Target, the hydrogenase maturation factor HypA from the PVC group: MHEVSICQSVIESLYRELSCRNIPPQRVTRVVLAVGALRQVVPDFMQEAFRMLTRDTELDHCELELKIVPVSLECSHCRRTFPCERPTFQCPGCGSEEIMIRGGDGIALESISVETGHPGEEDGRCDA

Starting nanobody: QVQLVESGGGLVQAGGSLRLSCAASGIISSIYLMGWYRQAPGKERELVAGIFSSSGFTYYADSVKGRFTISRDNAKNTVYLQMNSLKPEDTAVYYCAAGPGNFLGEKYWGQGTQVTVSS

The predicted pose of the binder on its target:
Amino acid sequence: MHEVSICQSVIESLYRELSCRNIPPQRVTRVVLAVGALRQVVPDFMQEAFRMLTRDTELDHCELELKIVPVSLECSHCRRTFPCERPTFQCPGCGSEEIMIRGGDGIALESISVETGHPGEEDGRCDA
Amino acid sequence: QVQLVESGGGLVQAGGSLRLSCAASGIISSIYLMGWYRQAPGKERELVAGIFSSSGFTYYADSVKGRFTISRDNAKNTVYLQMNSLKPEDTAVYYCAAGPGNFLGEKYWGQGTQVTVSS
């Protein structure tokens, strides 16, 4: 996975959220990104890409925090969820091979930290 | 590598309108964000508006929301800033910016165009 492309998408998502909530980007101090383990990102490369894309912008002072989300599987037969600890695709409960990925394959903005605690926003509701 | 040429600045009365253009040339296929910054005398450069290449999503500084509109003509590799209801506080040098355009995270800047709003 190309860490620069991921960070570009993250930054666009961040601007969408800030615009919707009427928050100036220069007030953002930290962004927490939940990254699924299946994306196989290199944390140091993610940090370098983020710094490269935010340097000399309104987000110049914004820090990126990464949380790696482990892979979670779900059996389609018995609905049991379990971690992916071995290279096997069988349900440990019923033996079924009909397994789907439940978590650990996505990327999501988990939180945005903003300096100064007086949000003067009116509604704050964002409709798609 | 990437060259940005601004045009459309000038002197205008308060309440008037101007349209800025920024034509991009060179190796532009990797640019993900283009936009306009401004710098007034004695102030830091600030983002005015931006447009993302992937989605066309637009972003505006609070001070210009509802008055300024950014748009893009992909066929001409040109970005526009329509500025309406101009105020003396909008007086600044306006810079087109694009980037990053390569592995080194380089950003490209135009030479700037002066916008002066008289009261």
């Amino acid at each position: 996975m190309h860490e620069v492309s991921i960070c570009q998408s993250v930054i666009e998502s961040l601007y969408r959220e800030l615009s919707c909530r009427n928050i100036p980007p220069q007030r953002v101090t930290r962004v927490v990104l939940a990254v699924g383990a299946l994306r196989q990102v290199v944390p140091d490369f993610m940090q370098e890409a983020f710094r490269m894309l935010t340097r000399d912008t309104e987000l110049d002072h914004c820090e990126l925090e990464l949380k790696i989300v482990p892979v979670s599987l779900e059996c389609s037969h018995c609905r049991r969820t379990f971690p992916c600890e071995r290279p096997t695709f069988q349900c440990p409960g019923c033996g079924s091979e009909e397994i789907m990925i439940r978590g650990g394959d996505g990327i999501a903005l988990e939180s945005i930290s903003v300096e100064t605690g007086h949000p003067g926003e009116e509604d704050g509701r964002c409709d798609a | 590598q990437v060259q940005l040429v601004e045009s459309g600045g000038g002197l205008v009365q308060a309440g008037g309108s101007l349209r800025l253009s920024c034509a991009a040339s060179g190796i532009i296929s990797s640019i993900y964000l283009m936009g306009w910054y401004r710098q007034a005398p004695g102030k830091e450069r600030e983002l005015v508006a931006g447009i993302f290449s992937s989605s066309g999503f637009t972003y505006y500084a609070d001070s210009v929301k509802g008055r300024f509109t950014i748009s893009r003509d992909n066929a001409k590799n040109t970005v526009y800033l329509q500025m309406n209801s101009l105020k003396p506080e909008d007086t600044a040098v306006y810079y087109c910016a694009a980037g990053p355009g390569n592995f080194l995270g380089e950003k490209y800047w135009g030479q700037g165009t002066q916008v002066t709003v008289s009261s």

The site spans a target helix bearing Q8, E12, Y15 and R16, another bearing L53, and the loops after each. From the binder, CDR1 rests Y32 against target Q8 and L53. CDR2 gathers F52, F57 and Y59 around target Y15, while S54 and S55 hydrogen-bond to target E12. P100 in CDR3 meets target L53, and framework residues L47 and K65 reach target E58 and N22, respectively.

Numbering is sequential along each chain rather than by an antibody scheme. All structures and outcomes here are computed predictions, and none is a laboratory measurement.

Trial 1 makes L104G in CDR3 of the starting design and gives a predicted loss. The leucine only grazes target M52 and R55, yet with glycine the binder cannot be placed reliably. Such light contact explains little, though glycine may make the loop too flexible. L104 stays.

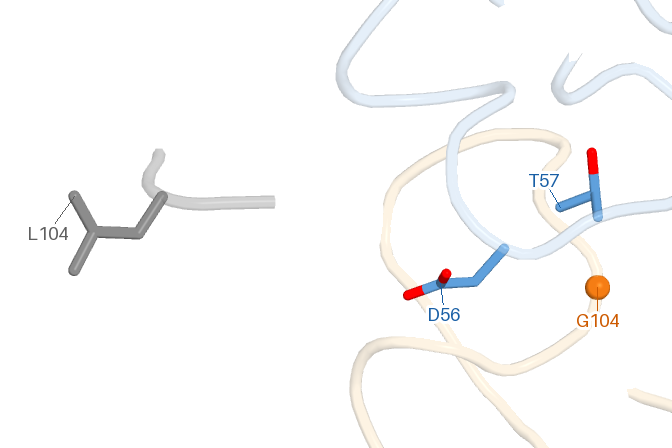
L104G overlaid on the earlier pose near target D56 and T57, with the old side chain gray, the new residue orange and target residues blue. Dashes in these pictures mark polar contacts in a single prediction; the text goes by what most predictions agree on, which may be fewer bonds.

Trial 2, Y32W in CDR1, is predicted to be helpful. Tryptophan keeps the tyrosine's contacts with target Q8 and L53 and also reaches target I11. Its larger ring probably covers more of the nonpolar surface between the helices. This variant becomes the current lead.

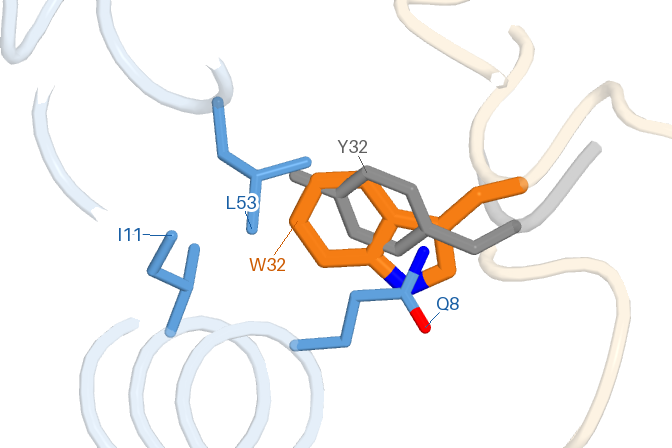
Y32W with target Q8, I11 and L53.

Trial 3 puts S55H into CDR2, for a large predicted loss. Serine hydrogen-bonds to target E12, whereas the histidine variant has no dependable placement. Histidine can form hydrogen bonds too, so the likely trouble is fitting a ring where a short hydroxyl meets the carboxylate. S55 is retained.

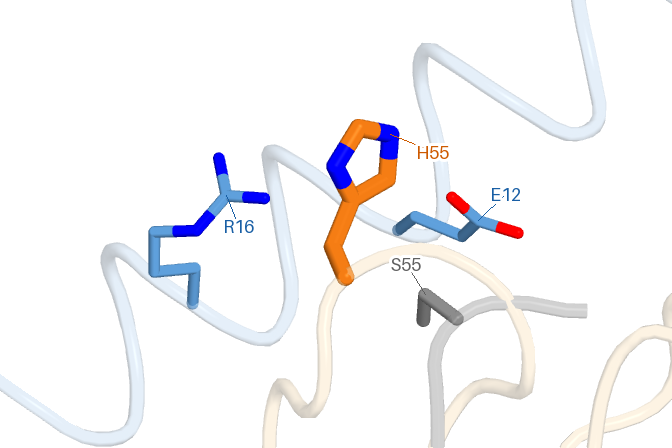
S55H beside target E12 and R16.

Trial 4 pairs F57I with Y59P in CDR2 and is predicted to be very harmful. Both original rings lie against target Y15, and binder F57 also meets target R16. Without them, the modelled complex is uncertain. Lost aromatic surface or a backbone strained by proline could be responsible, and neither substitution is kept.

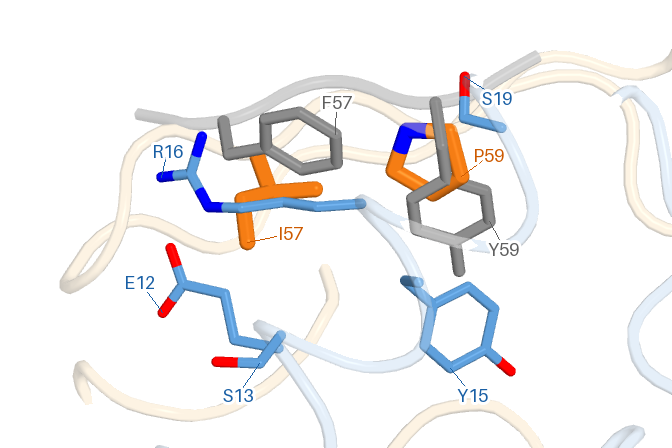
F57I and Y59P overlaid on the earlier pose, with target E12, Y15, R16 and S19.

In trial 5, F57L in CDR2 and G105E in CDR3 bring a large predicted loss. Leucine remains hydrophobic but lacks the flat face that binder F57 offers target Y15 and R16. Glutamate adds bulk and charge where glycine just brushes target M52. Either might explain why no convincing pose emerges, and the current lead stands.

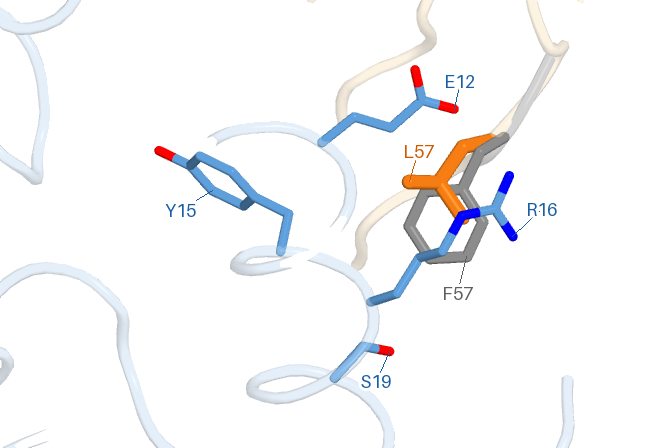
F57L overlaid on the earlier pose, with target E12, Y15, R16 and S19.

Trial 6 combines F52H and F57Q, and the predicted loss is severe. Between them, these CDR2 phenylalanines cover target E12, Y15 and R16, while their replacements leave the binding geometry unresolved. This stretch of helix may favor nonpolar partners despite its charges, since it presents a tyrosine ring and the carbon stems of long side chains. Both substitutions are dropped.

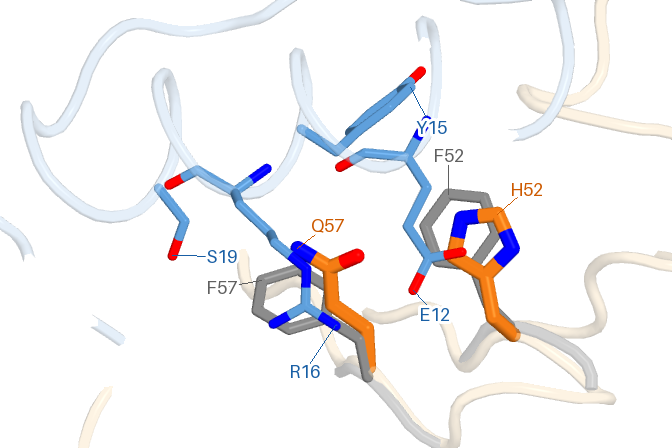
F52H and F57Q overlaid on the earlier pose, with target E12, Y15, R16 and S19.

Trial 7, F57D with Y59H, is predicted to be strongly harmful. Aspartate could in principle pair with target R16, but no trustworthy pose supports that. The smaller, more polar residues plausibly fail to replace the original rings' packing around target Y15. The current lead is unchanged.

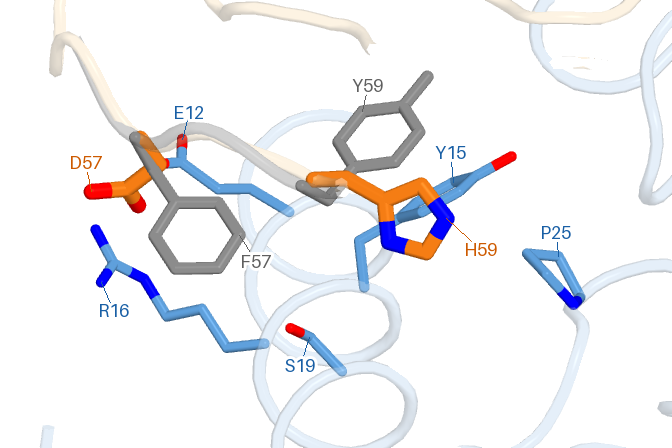
F57D and Y59H overlaid on the earlier pose, with target Y15, R16, S19 and P25.

Trial 8 introduces F52M and Y59F, at a large predicted loss. Binder F52 sits against target E12 and Y15, and binder Y59 against the same tyrosine, but the variant finds no clear position. Both replacements are hydrophobic, so that property alone seems insufficient. The missing ring, the missing hydroxyl or both may matter, and the pair is set aside.

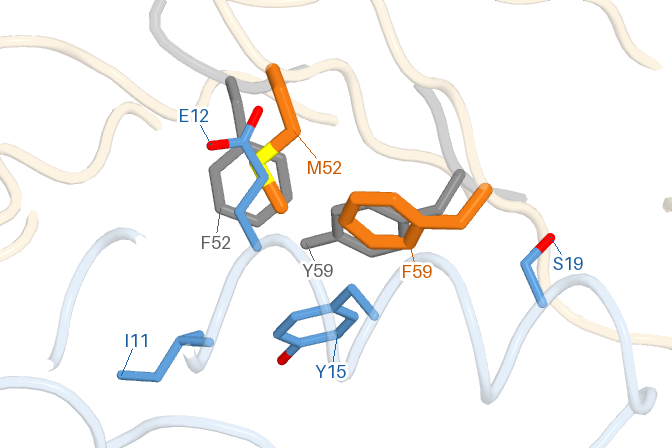
F52M and Y59F with target I11, E12, Y15 and S19.

In trial 9, F57W and Y59V are predicted to be very harmful. The original packing against target Y15 and R16 gives way to an uncertain arrangement. Keeping binder position 57 aromatic is not enough in this combination: tryptophan may be too bulky, or valine too short to reach target Y15. Neither is carried forward.

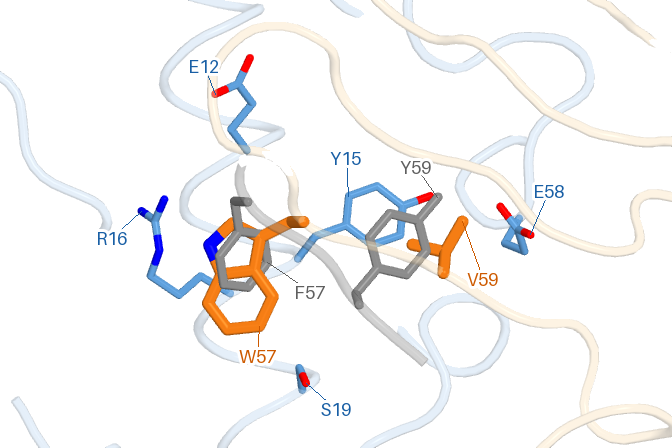
F57W and Y59V with target E12, Y15, R16, S19 and E58.

Trial 10, N102T in CDR3, is predicted to be harmless, with essentially no change. Asparagine skims target M52, and threonine makes no lasting contact. Elsewhere, the backbone of binder L47 gains a hydrogen bond to target E58, and binder Y59 picks up target S19 and P25. These added contacts bring no clear advantage, so the current lead keeps N102.

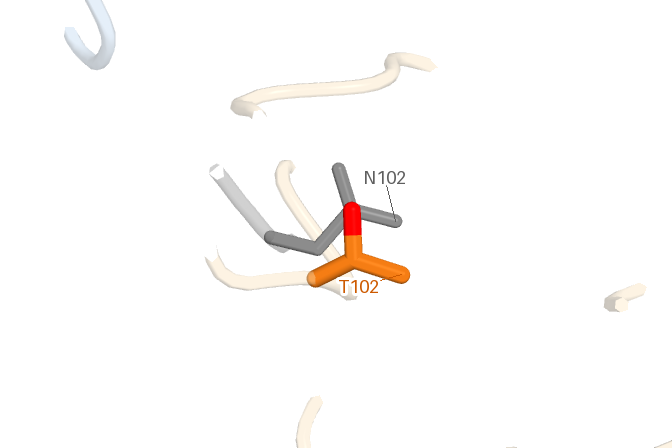
N102T, with no target residue near enough to draw.

Trial 11 makes L33R in CDR1 and K107R in CDR3, for a large predicted gain. Binder L33 has no consistent partner, but R33 lies against target Y15 and hydrogen-bonds to it. Binder K107 only brushes target D56 and T57, whereas R107 hydrogen-bonds to the backbone of that aspartate. Binder P100 also gains contact with target T57, while binder F103 loses target M1. Arginine's reach and broad hydrogen-bonding head plausibly suit both places, though their contributions cannot be separated here. Both substitutions enter the current lead.

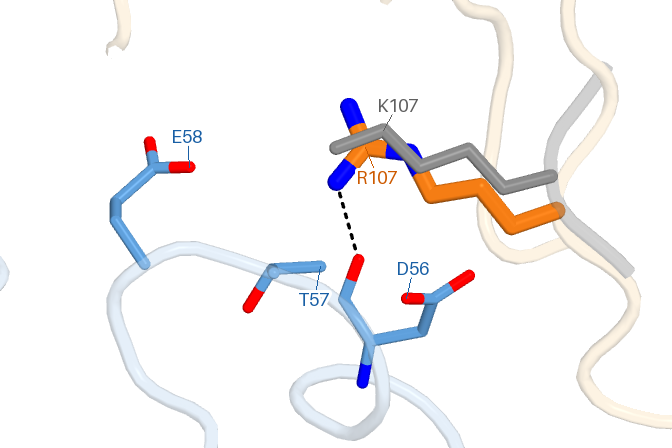
K107R with target D56, T57 and E58.

Trial 12 combines I28T with the reversion R33L, both in CDR1, and is predicted to be strongly harmful. Neither residue at binder position 28 engages the target steadily. Leucine at 33 gives up the arginine's interactions with target Y15. Binder R107 also loses its bond to target D56, and binder P100 its contact with target T57, although binder Y59 gains target P25. This suggests that R33 supports the wider interface, but I28T could contribute indirectly. The current lead holds.

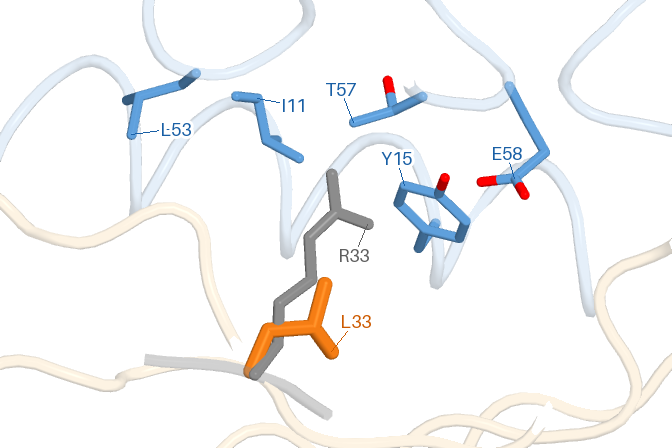
R33L among target I11, Y15, L53, T57 and E58.

Trial 13 makes F52Y alone, and the result is a large predicted loss. Phenylalanine fits against target E12 and Y15, and merely adding a hydroxyl leaves the binder without a settled pose. The ring tip may sit where there is no room or no partner for a polar group. F52 remains.

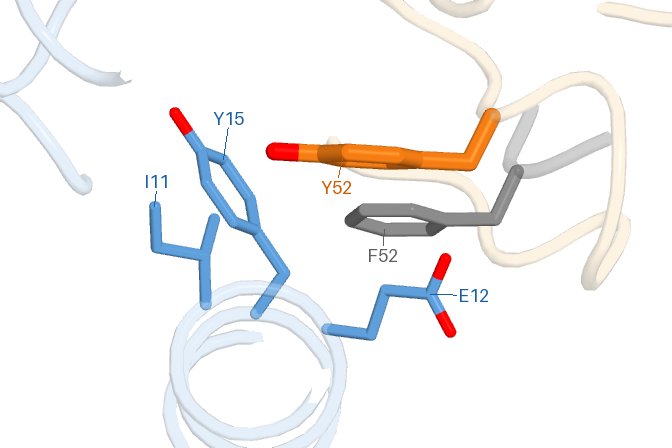
F52Y with target I11, E12 and Y15.

In trial 14, R33M and R107T produce a heavy predicted loss. Methionine cannot reproduce arginine's hydrogen-bond donation to target Y15, and threonine is probably too short to reach the backbone of target D56. The variant cannot be positioned with confidence. This fits a need for long donors at one or both positions, and the arginines stay.

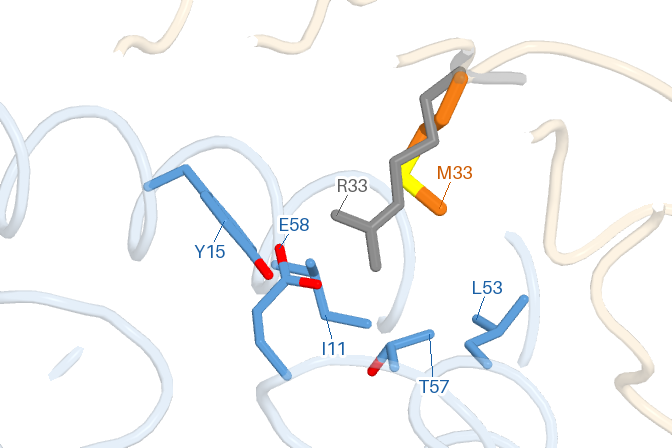
R33M overlaid on the earlier pose, with target I11, Y15, L53, T57 and E58.

Trial 15, W32I with Y59S, is predicted to be very harmful. It removes the CDR1 ring spanning target Q8, I11 and L53 along with a CDR2 ring against target Y15, and no reliable complex results. The smaller side chains likely leave gaps, though the loss cannot be assigned to either alone. Both are discarded.

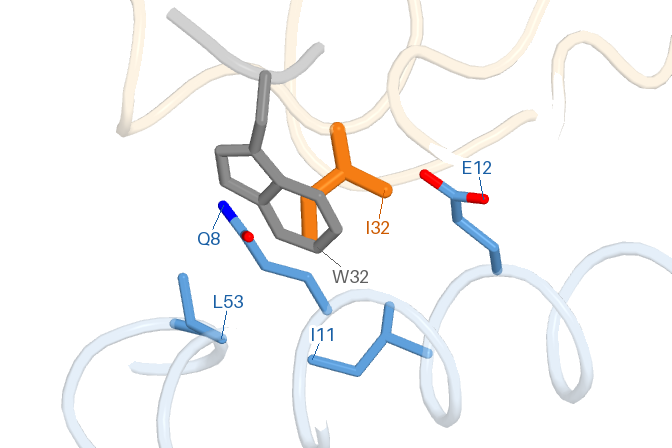
W32I with target Q8, I11, E12 and L53.

Trial 16 places P100S and F103G in CDR3 and yields a predicted gain. Proline rests on target L53 and T57, while serine only grazes the leucine. Binder F103 has no stable contact, and glycine there lightly touches target M52. The firmer additions lie elsewhere: binder R33 hydrogen-bonds to the backbone of target L53, binder F52 reaches target I11, and binder R107 settles against target D56. A slimmer, more flexible loop may let these residues seat more closely, but neither substitution is tested alone. Both join the current lead.

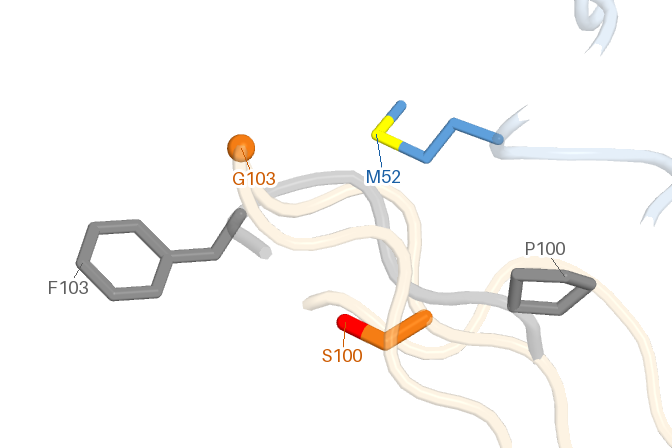
P100S and F103G near target M52, with the old binder overlaid on the new pose.

The best design overall carries Y32W, L33R, P100S, F103G and K107R: QVQLVESGGGLVQAGGSLRLSCAASGIISSIWRMGWYRQAPGKERELVAGIFSSSGFTYYADSVKGRFTISRDNAKNTVYLQMNSLKPEDTAVYYCAAGSGNGLGERYWGQGTQVTVSS

It represents a large predicted gain over the start, and its interface is modelled with confidence.

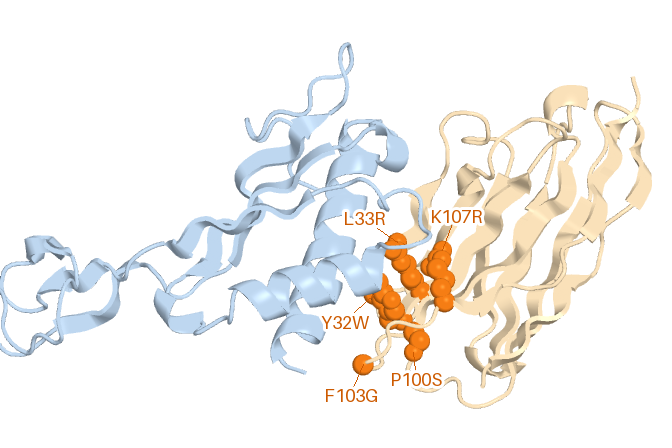
The whole final complex, with the target pale blue, the binder pale orange and side chains that differ from the start as orange spheres.

Against this target, the predictions favor a closely fitted aromatic surface bordered by hydrogen bonds. Tryptophan at binder position 32 spans target Q8, I11 and L53. Phenylalanine at 52 covers target I11, E12 and Y15, while binder F57 and Y59 complete the packing around that tyrosine. The case for those last two rests on paired substitutions, all predicted to be very harmful.

For polar contacts, the predictions favor a small serine at binder position 55 facing target E12. They also favor arginines at 33 and 107, taken together, with the first reaching target Y15 and the L53 backbone and the second the target D56 backbone. In the final model, framework Y37 and L47 meet target E58, framework K65 bonds to target N22, and the backbone of binder L104 bonds to target R55.

In CDR3, serine at 100 and glycine at 103 are favored as a pair, but that preference for small residues does not extend to glycine at 104. The other changes the predictions argue against are histidine at 55, even an added hydroxyl on F52, shortening both arginines, and trading away the rings that surround target Y15.